# Side-chain chemistry at a designed interface with PhoU

A surface that mixes hydrocarbon with charge poses a double problem: a binder must cover the nonpolar patches while compensating each charged group for the water it displaces. The target here, the phosphate-specific transport system accessory protein PhoU from Actinomycetota, presents such a surface, largely helical and rich in arginine. All structures and outcomes below are computed predictions, with no assay behind them.

The target sequence is: MDELRKSFHQELDEVRARLAWLAAKVIEAIPRATQVLLNGDLEGADALIKDDDEIDAHSVDLEEKCYQLLALQAPVAGDLRQLVAILKMVGEVERSADLTVNICKAARRIYGHQLDPRMRGLVARMGEQAQQLFVSSLEAFETNDAAKAAAIDDMDSFLDGLQREFVRTIFESHADERIDLQVAIQMAMVARFYERIGDHAVNIGERVRYLVTGWLPEHKGAERWKSSRPEDDTDGLPRIEGFENPSQK

The starting design, a 93-residue minibinder, is: GDAEFLRRLRRLIDRILARYREYRREKAARKAEGRRRFAAYRERHGNFPLDEDDFLDEDFQEFMGFPSYERYKRAWDLLDRDLDRLYRFLLER

Each variant carries several replacements in the binder and is compared with the incumbent, the best design so far.

## The helical face and its rim

Initially, the binder's first helix lies against the target's Tyr67 and Leu70, and its fourth runs past the target's Leu80, Val84 and Lys88.

The first variant changes tyrosine 20 to phenylalanine, leucine 79 to glutamine, leucine 83 to phenylalanine and arginine 88 to histidine. It is predicted to be deleterious. Without its hydroxyl, binder residue 20 cannot hydrogen-bond to the target's Glu64, and it moves onto Leu87. The binder's Gln79 and His88 give up packing against the target's Tyr67 and Leu216, respectively. Its Phe83 reaches the target's Arg207 and Tyr210 in a shifted pose, apparently without offsetting these losses.

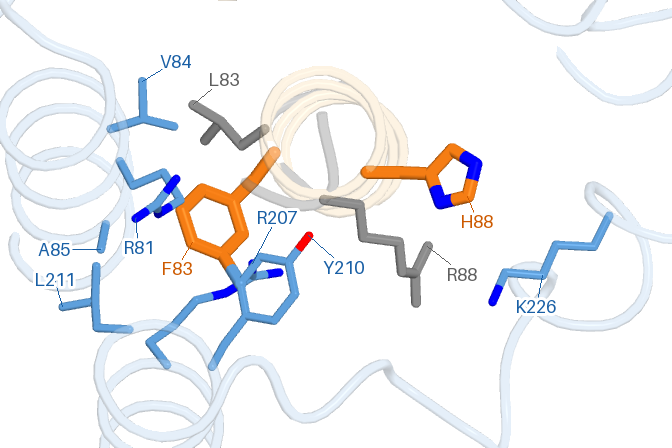
Leucine 83 to phenylalanine and arginine 88 to histidine near the target's Val84, Arg207 and Tyr210, with the old binder overlaid on the new pose, old side chains gray, new ones orange and target residues blue. Dashes in these pictures mark polar contacts in a single prediction; the text follows the consensus of the predictions, so the two can differ.

Changing arginine 10 to tyrosine, aspartate 84 to asparagine and tyrosine 87 to tryptophan is predicted to be neutral. The binder's Asn84 exchanges salt bridges with the target's Lys88 and Arg207 for a hydrogen bond to Lys88. Its Trp87 loses the hydrogen bonds to the target's backbone but packs more widely, reaching Ala85 and Leu211, which may compensate. Binder position 10 hardly participates.

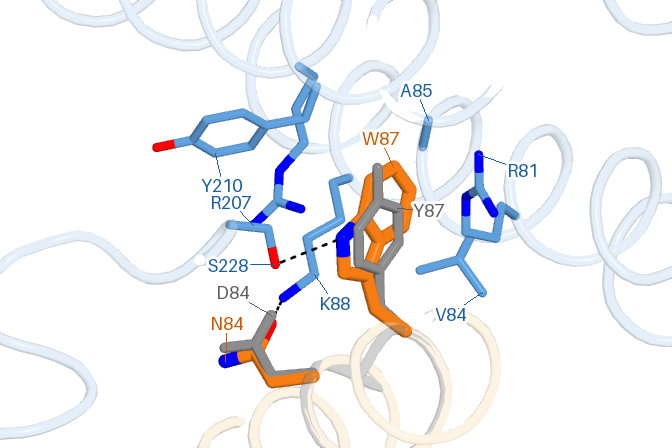
Tyrosine 87 to tryptophan and aspartate 84 to asparagine near the target's Val84, Lys88 and Tyr210, with the old binder overlaid on the new pose.

With tyrosine 20 to valine, aspartate 57 to glycine, leucine 79 to aspartate and tyrosine 87 to arginine, the modelled interaction gets much weaker. No reliable binding arrangement emerges, so new contacts cannot be read. The binder's Tyr20 and Leu79 both covered the target's Tyr67, while its Tyr87 lay against Arg81. Stripping that cover and putting a positive charge beside an arginine are plausible causes.

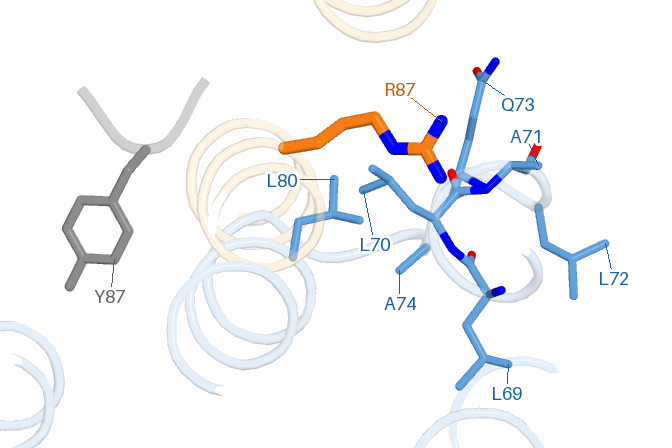
Tyrosine 87 to arginine, with the variant overlaid on the earlier pose and the target's Leu70, Gln73 and Leu80 drawn.

The combination of arginine 37 to alanine, asparagine 47 to aspartate and aspartate 59 to glutamate leaves the modelled interaction about the same. Binder positions 37 and 47 have no lasting contact before or after, and the longer acid at 59 preserves the salt bridge to the target's Arg196. The starting design remains the incumbent.

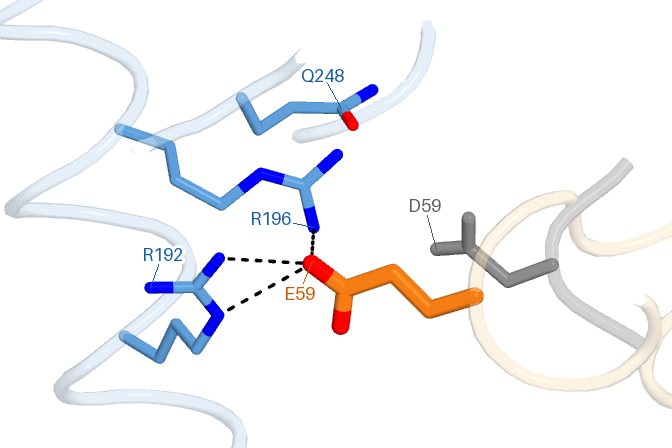
Aspartate 59 to glutamate beside the target's Arg192 and Arg196.

## The central loops and neighbouring helices

The next variant, leucine 9 to glutamine, phenylalanine 48 to tyrosine, leucine 50 to phenylalanine and aspartate 57 to threonine, is predicted to be beneficial. Binder loop positions that previously contributed little now engage the target: Tyr48 meets its Gln182, Phe50 its Ile185, and Thr57 its Met189 and Phe193. An aromatic ring and a methyl-bearing threonine suit these nonpolar partners, so the gain probably reflects added packing, though no single replacement can be credited. The binder's Gln9 stays against the target's Leu80. All four replacements pass into the new incumbent.

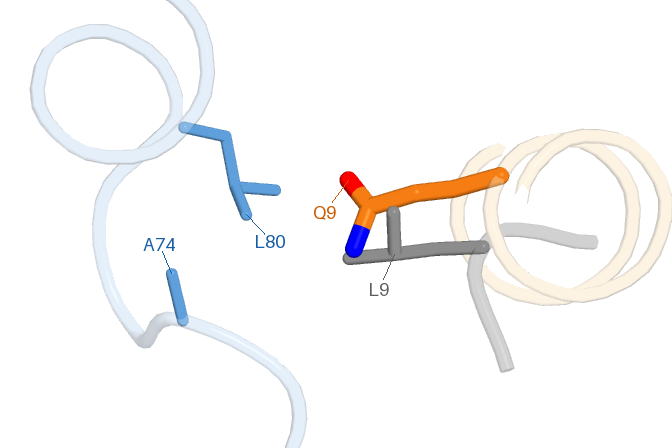
Leucine 9 to glutamine near the target's Ala74 and Leu80.

For arginine 10 to glutamine, phenylalanine 50 to leucine and leucine 83 to valine, the prediction is strongly deleterious. Restoring the binder's Leu50 leaves only a glancing contact with the target's Ile185, consistent with a role for the ring. Its Val83 still meets the target's Val84 and Lys88, although a shorter side chain may fill that space less well. Binder position 10 remains marginal.

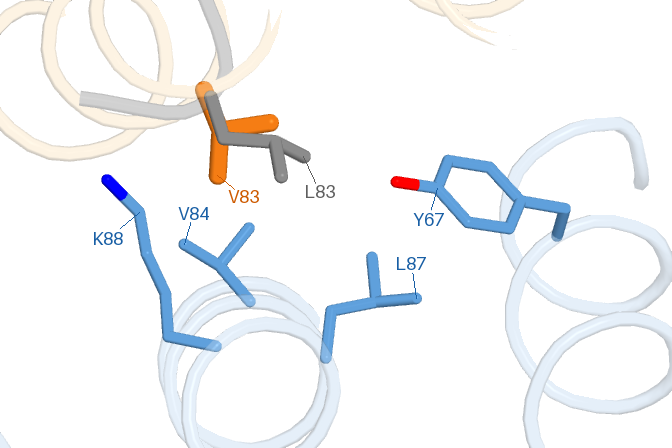
Leucine 83 to valine among the target's Tyr67, Val84, Leu87 and Lys88.

The modelled interaction weakens greatly with glutamate 70 to aspartate, aspartate 84 to phenylalanine and leucine 90 to phenylalanine. The binder's Phe84 packs against the target's Leu216 and Gly221 but offers no polar partner to Lys88 or Arg207; the earlier asparagine at least retained a hydrogen bond. Its Phe90 loses both packing and a backbone hydrogen bond with the target's Arg81. Binder position 70 stays outside the interface.

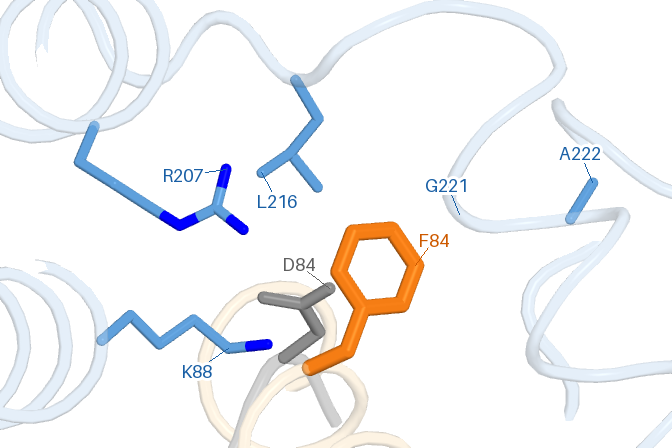
Aspartate 84 to phenylalanine near the target's Lys88, Arg207, Leu216 and Gly221.

Aspartate 59 to glutamate, methionine 64 to glutamine and aspartate 80 to serine together make the modelled interaction stronger. Where the binder's Met64 had no stable partner, the amide of Gln64 hydrogen-bonds to the target's backbone at Pro238 and Ile240. Its Ser80 replaces a salt bridge to the target's Lys88 with a hydrogen bond, and its Glu59 keeps the bridge to Arg196 but loses that to Arg192. Since Glu59 appeared earlier in a neutral variant, the new contact with the target's loop is a likelier explanation. This variant becomes the incumbent, with all three replacements.

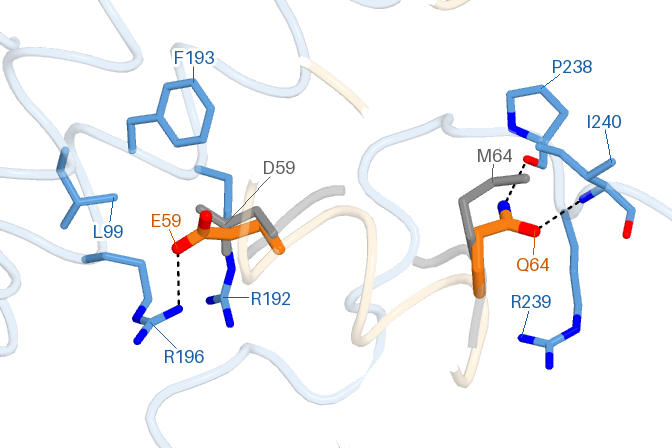
Aspartate 59 to glutamate and methionine 64 to glutamine with the target's Arg192, Arg196, Pro238 and Ile240.

Changing leucine 17 to isoleucine, glutamate 59 to glutamine and leucine 83 to isoleucine is predicted to be strongly deleterious. Being uncharged, the binder's Gln59 cannot form the salt bridge to the target's Arg196, and its Ile17 no longer reaches Tyr67. Its Ile83 keeps the same partners, but nearby Ser80 and Leu90 lose backbone hydrogen bonds to the target. Branching close to the backbone may alter how the helices sit.

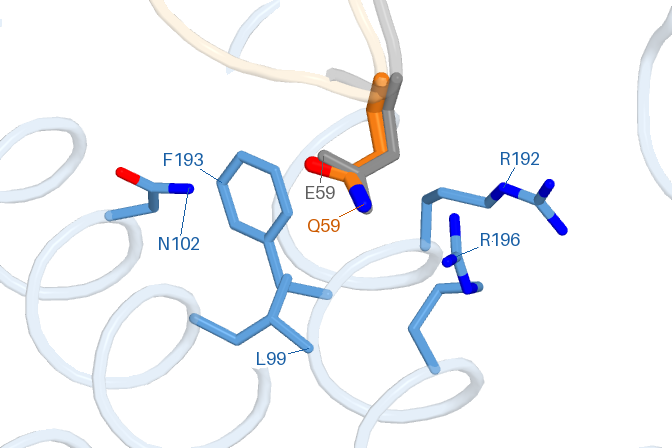
Glutamate 59 to glutamine near the target's Arg192, Phe193 and Arg196.

## Aromatic and aliphatic packing positions

A variant with phenylalanine 63 to leucine, tryptophan 76 to methionine and tyrosine 87 to phenylalanine is predicted to be neutral. The binder's Phe87 loses the hydrogen bond to the backbone of the target's Tyr210 but packs against that residue and Leu211, suggesting that the ring matters more than the hydroxyl. Its Met76 still lies against the target's Arg95. Its Leu63 loses contact with the target's loop around Leu237, at no evident cost.

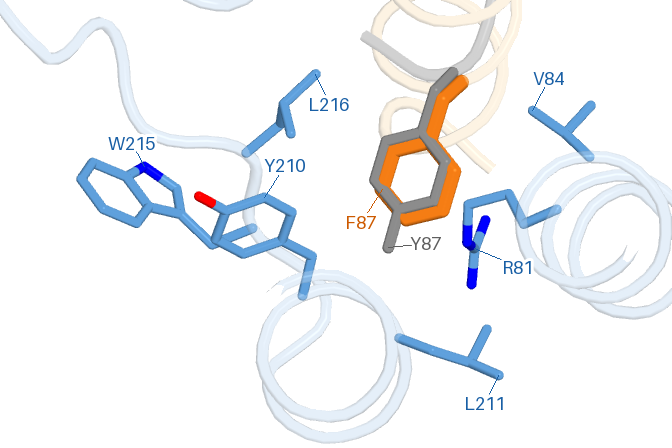
Tyrosine 87 to phenylalanine among the target's Arg81, Val84, Tyr210 and Leu216.

Under leucine 17 to valine, phenylalanine 55 to valine and leucine 83 to phenylalanine, the modelled interaction becomes far weaker. The binder's Val17 only grazes the target's Tyr67, and its Val55 keeps Phe243 but loses Ile240. Its Phe83 turns from the target's Lys88 toward Tyr67 and Leu87, while its Asp84 loses the salt bridge to Lys88. Reduced packing and a disturbed fourth helix may both contribute.

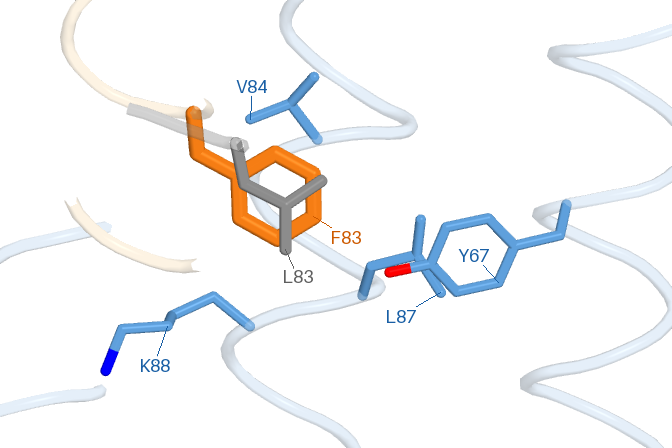
Leucine 83 to phenylalanine beside the target's Tyr67, Val84, Leu87 and Lys88.

Tyrosine 48 to phenylalanine, phenylalanine 63 to alanine and tyrosine 87 to tryptophan bring no appreciable predicted change. The binder's Phe48 stays against the target's Gln182 and adds Leu181, while its Trp87 again spreads over Ala85, Tyr210 and Leu211. Its Ala63 packs less extensively but keeps the hydrogen bond to the target's Arg239, which uses the binder's backbone and needs no ring.

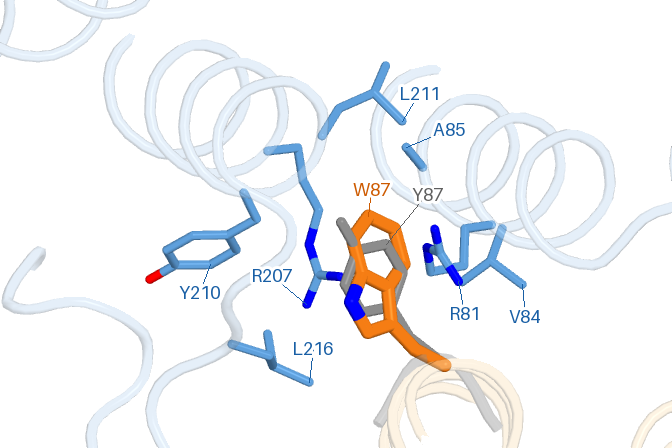
Tyrosine 87 to tryptophan with the target's Arg81, Ala85, Tyr210 and Leu211.

The set of aspartate 51 to tyrosine, phenylalanine 60 to leucine, leucine 83 to tyrosine and leucine 91 to methionine is predicted to be deleterious. The binder's Tyr51 forfeits a salt bridge to the target's Arg109, although its Asp53 takes one up; its Leu60 gains packing and its Met91 keeps the same partners. Its Tyr83 hydrogen-bonds to the target's Tyr67, but its Ile16 loses that neighbour and its Ser80 loses the backbone bond to Lys88. The same losses accompanied Phe83 on this incumbent, suggesting that a ring crowds the position.

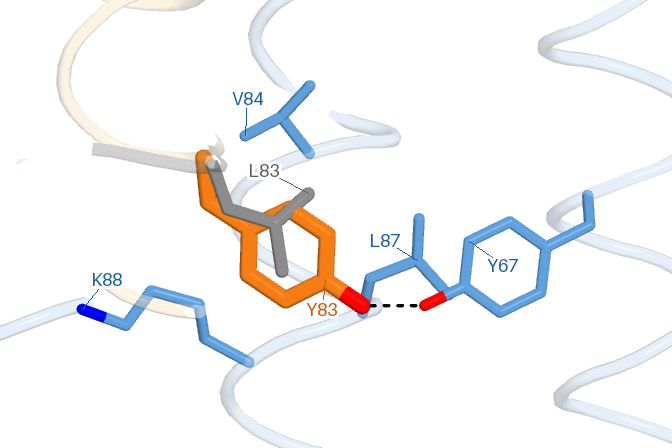
Leucine 83 to tyrosine near the target's Tyr67, Val84, Leu87 and Lys88.

A large weakening of the modelled interaction follows tyrosine 20 to isoleucine, phenylalanine 50 to tyrosine, aspartate 53 to proline and arginine 71 to tryptophan. The binder adopts a different pose, in which its Tyr50 leaves the target's Ile185, Pro238 and Ile240 for Arg109 and His113, perhaps because a hydroxyl suits that nonpolar patch poorly. Its Pro53 loses the salt bridges to the target's Lys105 and Arg108, and its Ile20 loses Glu63. New packing of its Trp71 against the target's Pro246 does not appear to compensate.

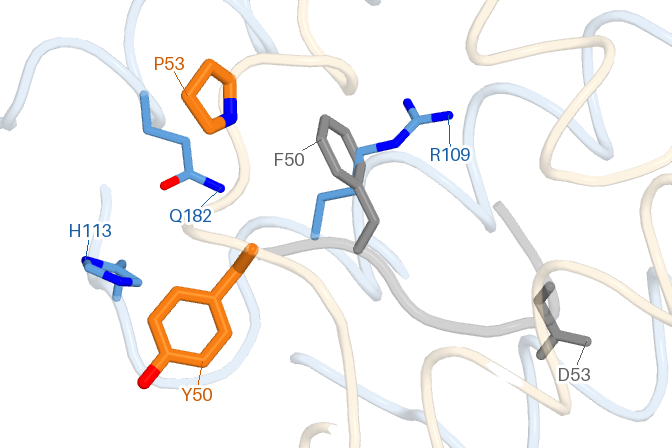
Phenylalanine 50 to tyrosine and aspartate 53 to proline near the target's Arg109, His113 and Gln182, with the old binder overlaid on the new pose.

## The polar periphery

With arginine 37 to alanine, aspartate 51 to serine and glutamate 92 to glutamine, the modelled interaction gets stronger. The binder's Ala37 trades contacts with the target's Phe243, Glu244 and Asn245 for Pro246, and its Glu33 and Lys73 gain Ser247 and Trp225. Its Ser51 stays against the target's Arg109 without a salt bridge, while position 92 touches nothing consistently. A small residue at 37 may let the target's tail settle closer, but Ala37 also appeared in a neutral variant, and the contacts do not settle the cause. The three replacements are carried forward.

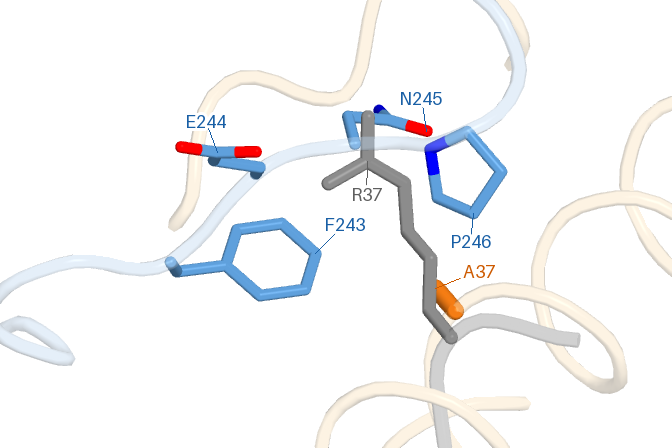
Arginine 37 to alanine beside the target's Phe243, Glu244, Asn245 and Pro246.

Tyrosine 20 to arginine, glutamine 64 to asparagine and lysine 73 to glutamate are jointly predicted to be neutral. The binder's Arg20 still packs against the target's Tyr67 and replaces a hydrogen bond to Glu63 with a salt bridge to Glu64, apparently preserving the tyrosine's dual role. Its Asn64 hydrogen-bonds to the backbone of the target's Ile240, while its Glu73 loses contact with Trp225.

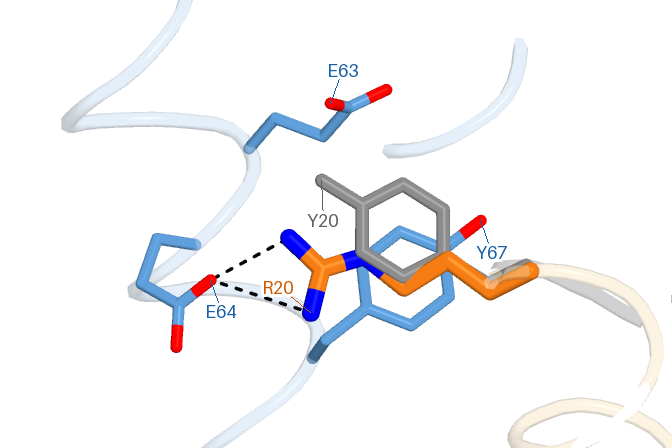
Tyrosine 20 to arginine with the target's Glu63, Glu64 and Tyr67.

Changing tyrosine 23 to glutamate, aspartate 54 to glutamate and tyrosine 72 to serine is predicted to be strongly deleterious. The binder's Glu23 loses the hydrogen bond to the target's Arg95 despite its complementary charge, and its Ser72 no longer reaches Trp225. Its Glu54 keeps the target's Gln186 and gains a salt bridge to Arg109, but leaves Met189. Neighbouring binder loop contacts also lapse, so lost packing may outweigh the added ion pair.

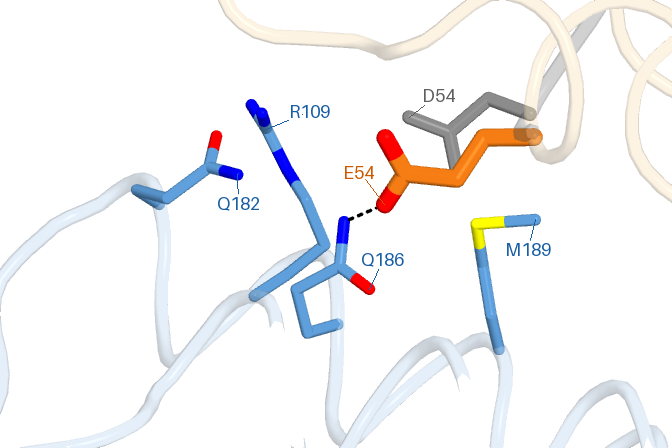
Aspartate 54 to glutamate near the target's Arg109, Gln186 and Met189.

## What the PhoU surface asks of a binder

The best design overall carries Gln9, Ala37, Tyr48, Phe50, Ser51, Thr57, Glu59, Gln64, Ser80 and Gln92. Its interface is modelled with confidence, and its predicted interaction is far stronger than that of the starting design.

Its sequence is: GDAEFLRRQRRLIDRILARYREYRREKAARKAEGRRAFAAYRERHGNYPFSEDDFLTEEFQEFQGFPSYERYKRAWDLLSRDLDRLYRFLLQR

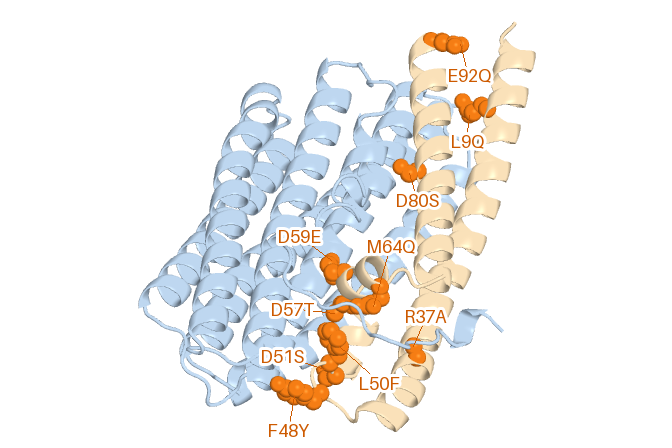
The whole final complex, with the target pale blue, the binder pale orange and side chains that differ from the start as orange spheres.

Because replacements always come in groups, preferences at single positions are inferences. On the helical face, the predictions favor leucine at binder position 17, against the target's Tyr67, and at 83, against its Val84. Binder position 20 appears to need both packing and a polar group for the target's Glu63 or Glu64, as tyrosine and arginine provide. Binder position 87 accepts any of tyrosine, phenylalanine and tryptophan.

Through the binder's middle, the predictions favor Phe50 against the target's Ile185, Thr57 against its Met189, and an amide at 64 for its loop backbone. They favor acids at binder positions 53 and 59, facing the target's Lys105 and Arg196, and a polar partner for its Lys88 at 84. Binder position 63 tolerates smaller side chains.

The predictions disfavor rings at binder position 83, valine or isoleucine at 17, 20 or 83, and trading the packing of Tyr23 and Tyr72 for small or charged groups. Additional contacts appear useful only where the existing packing and polar pairings largely survive.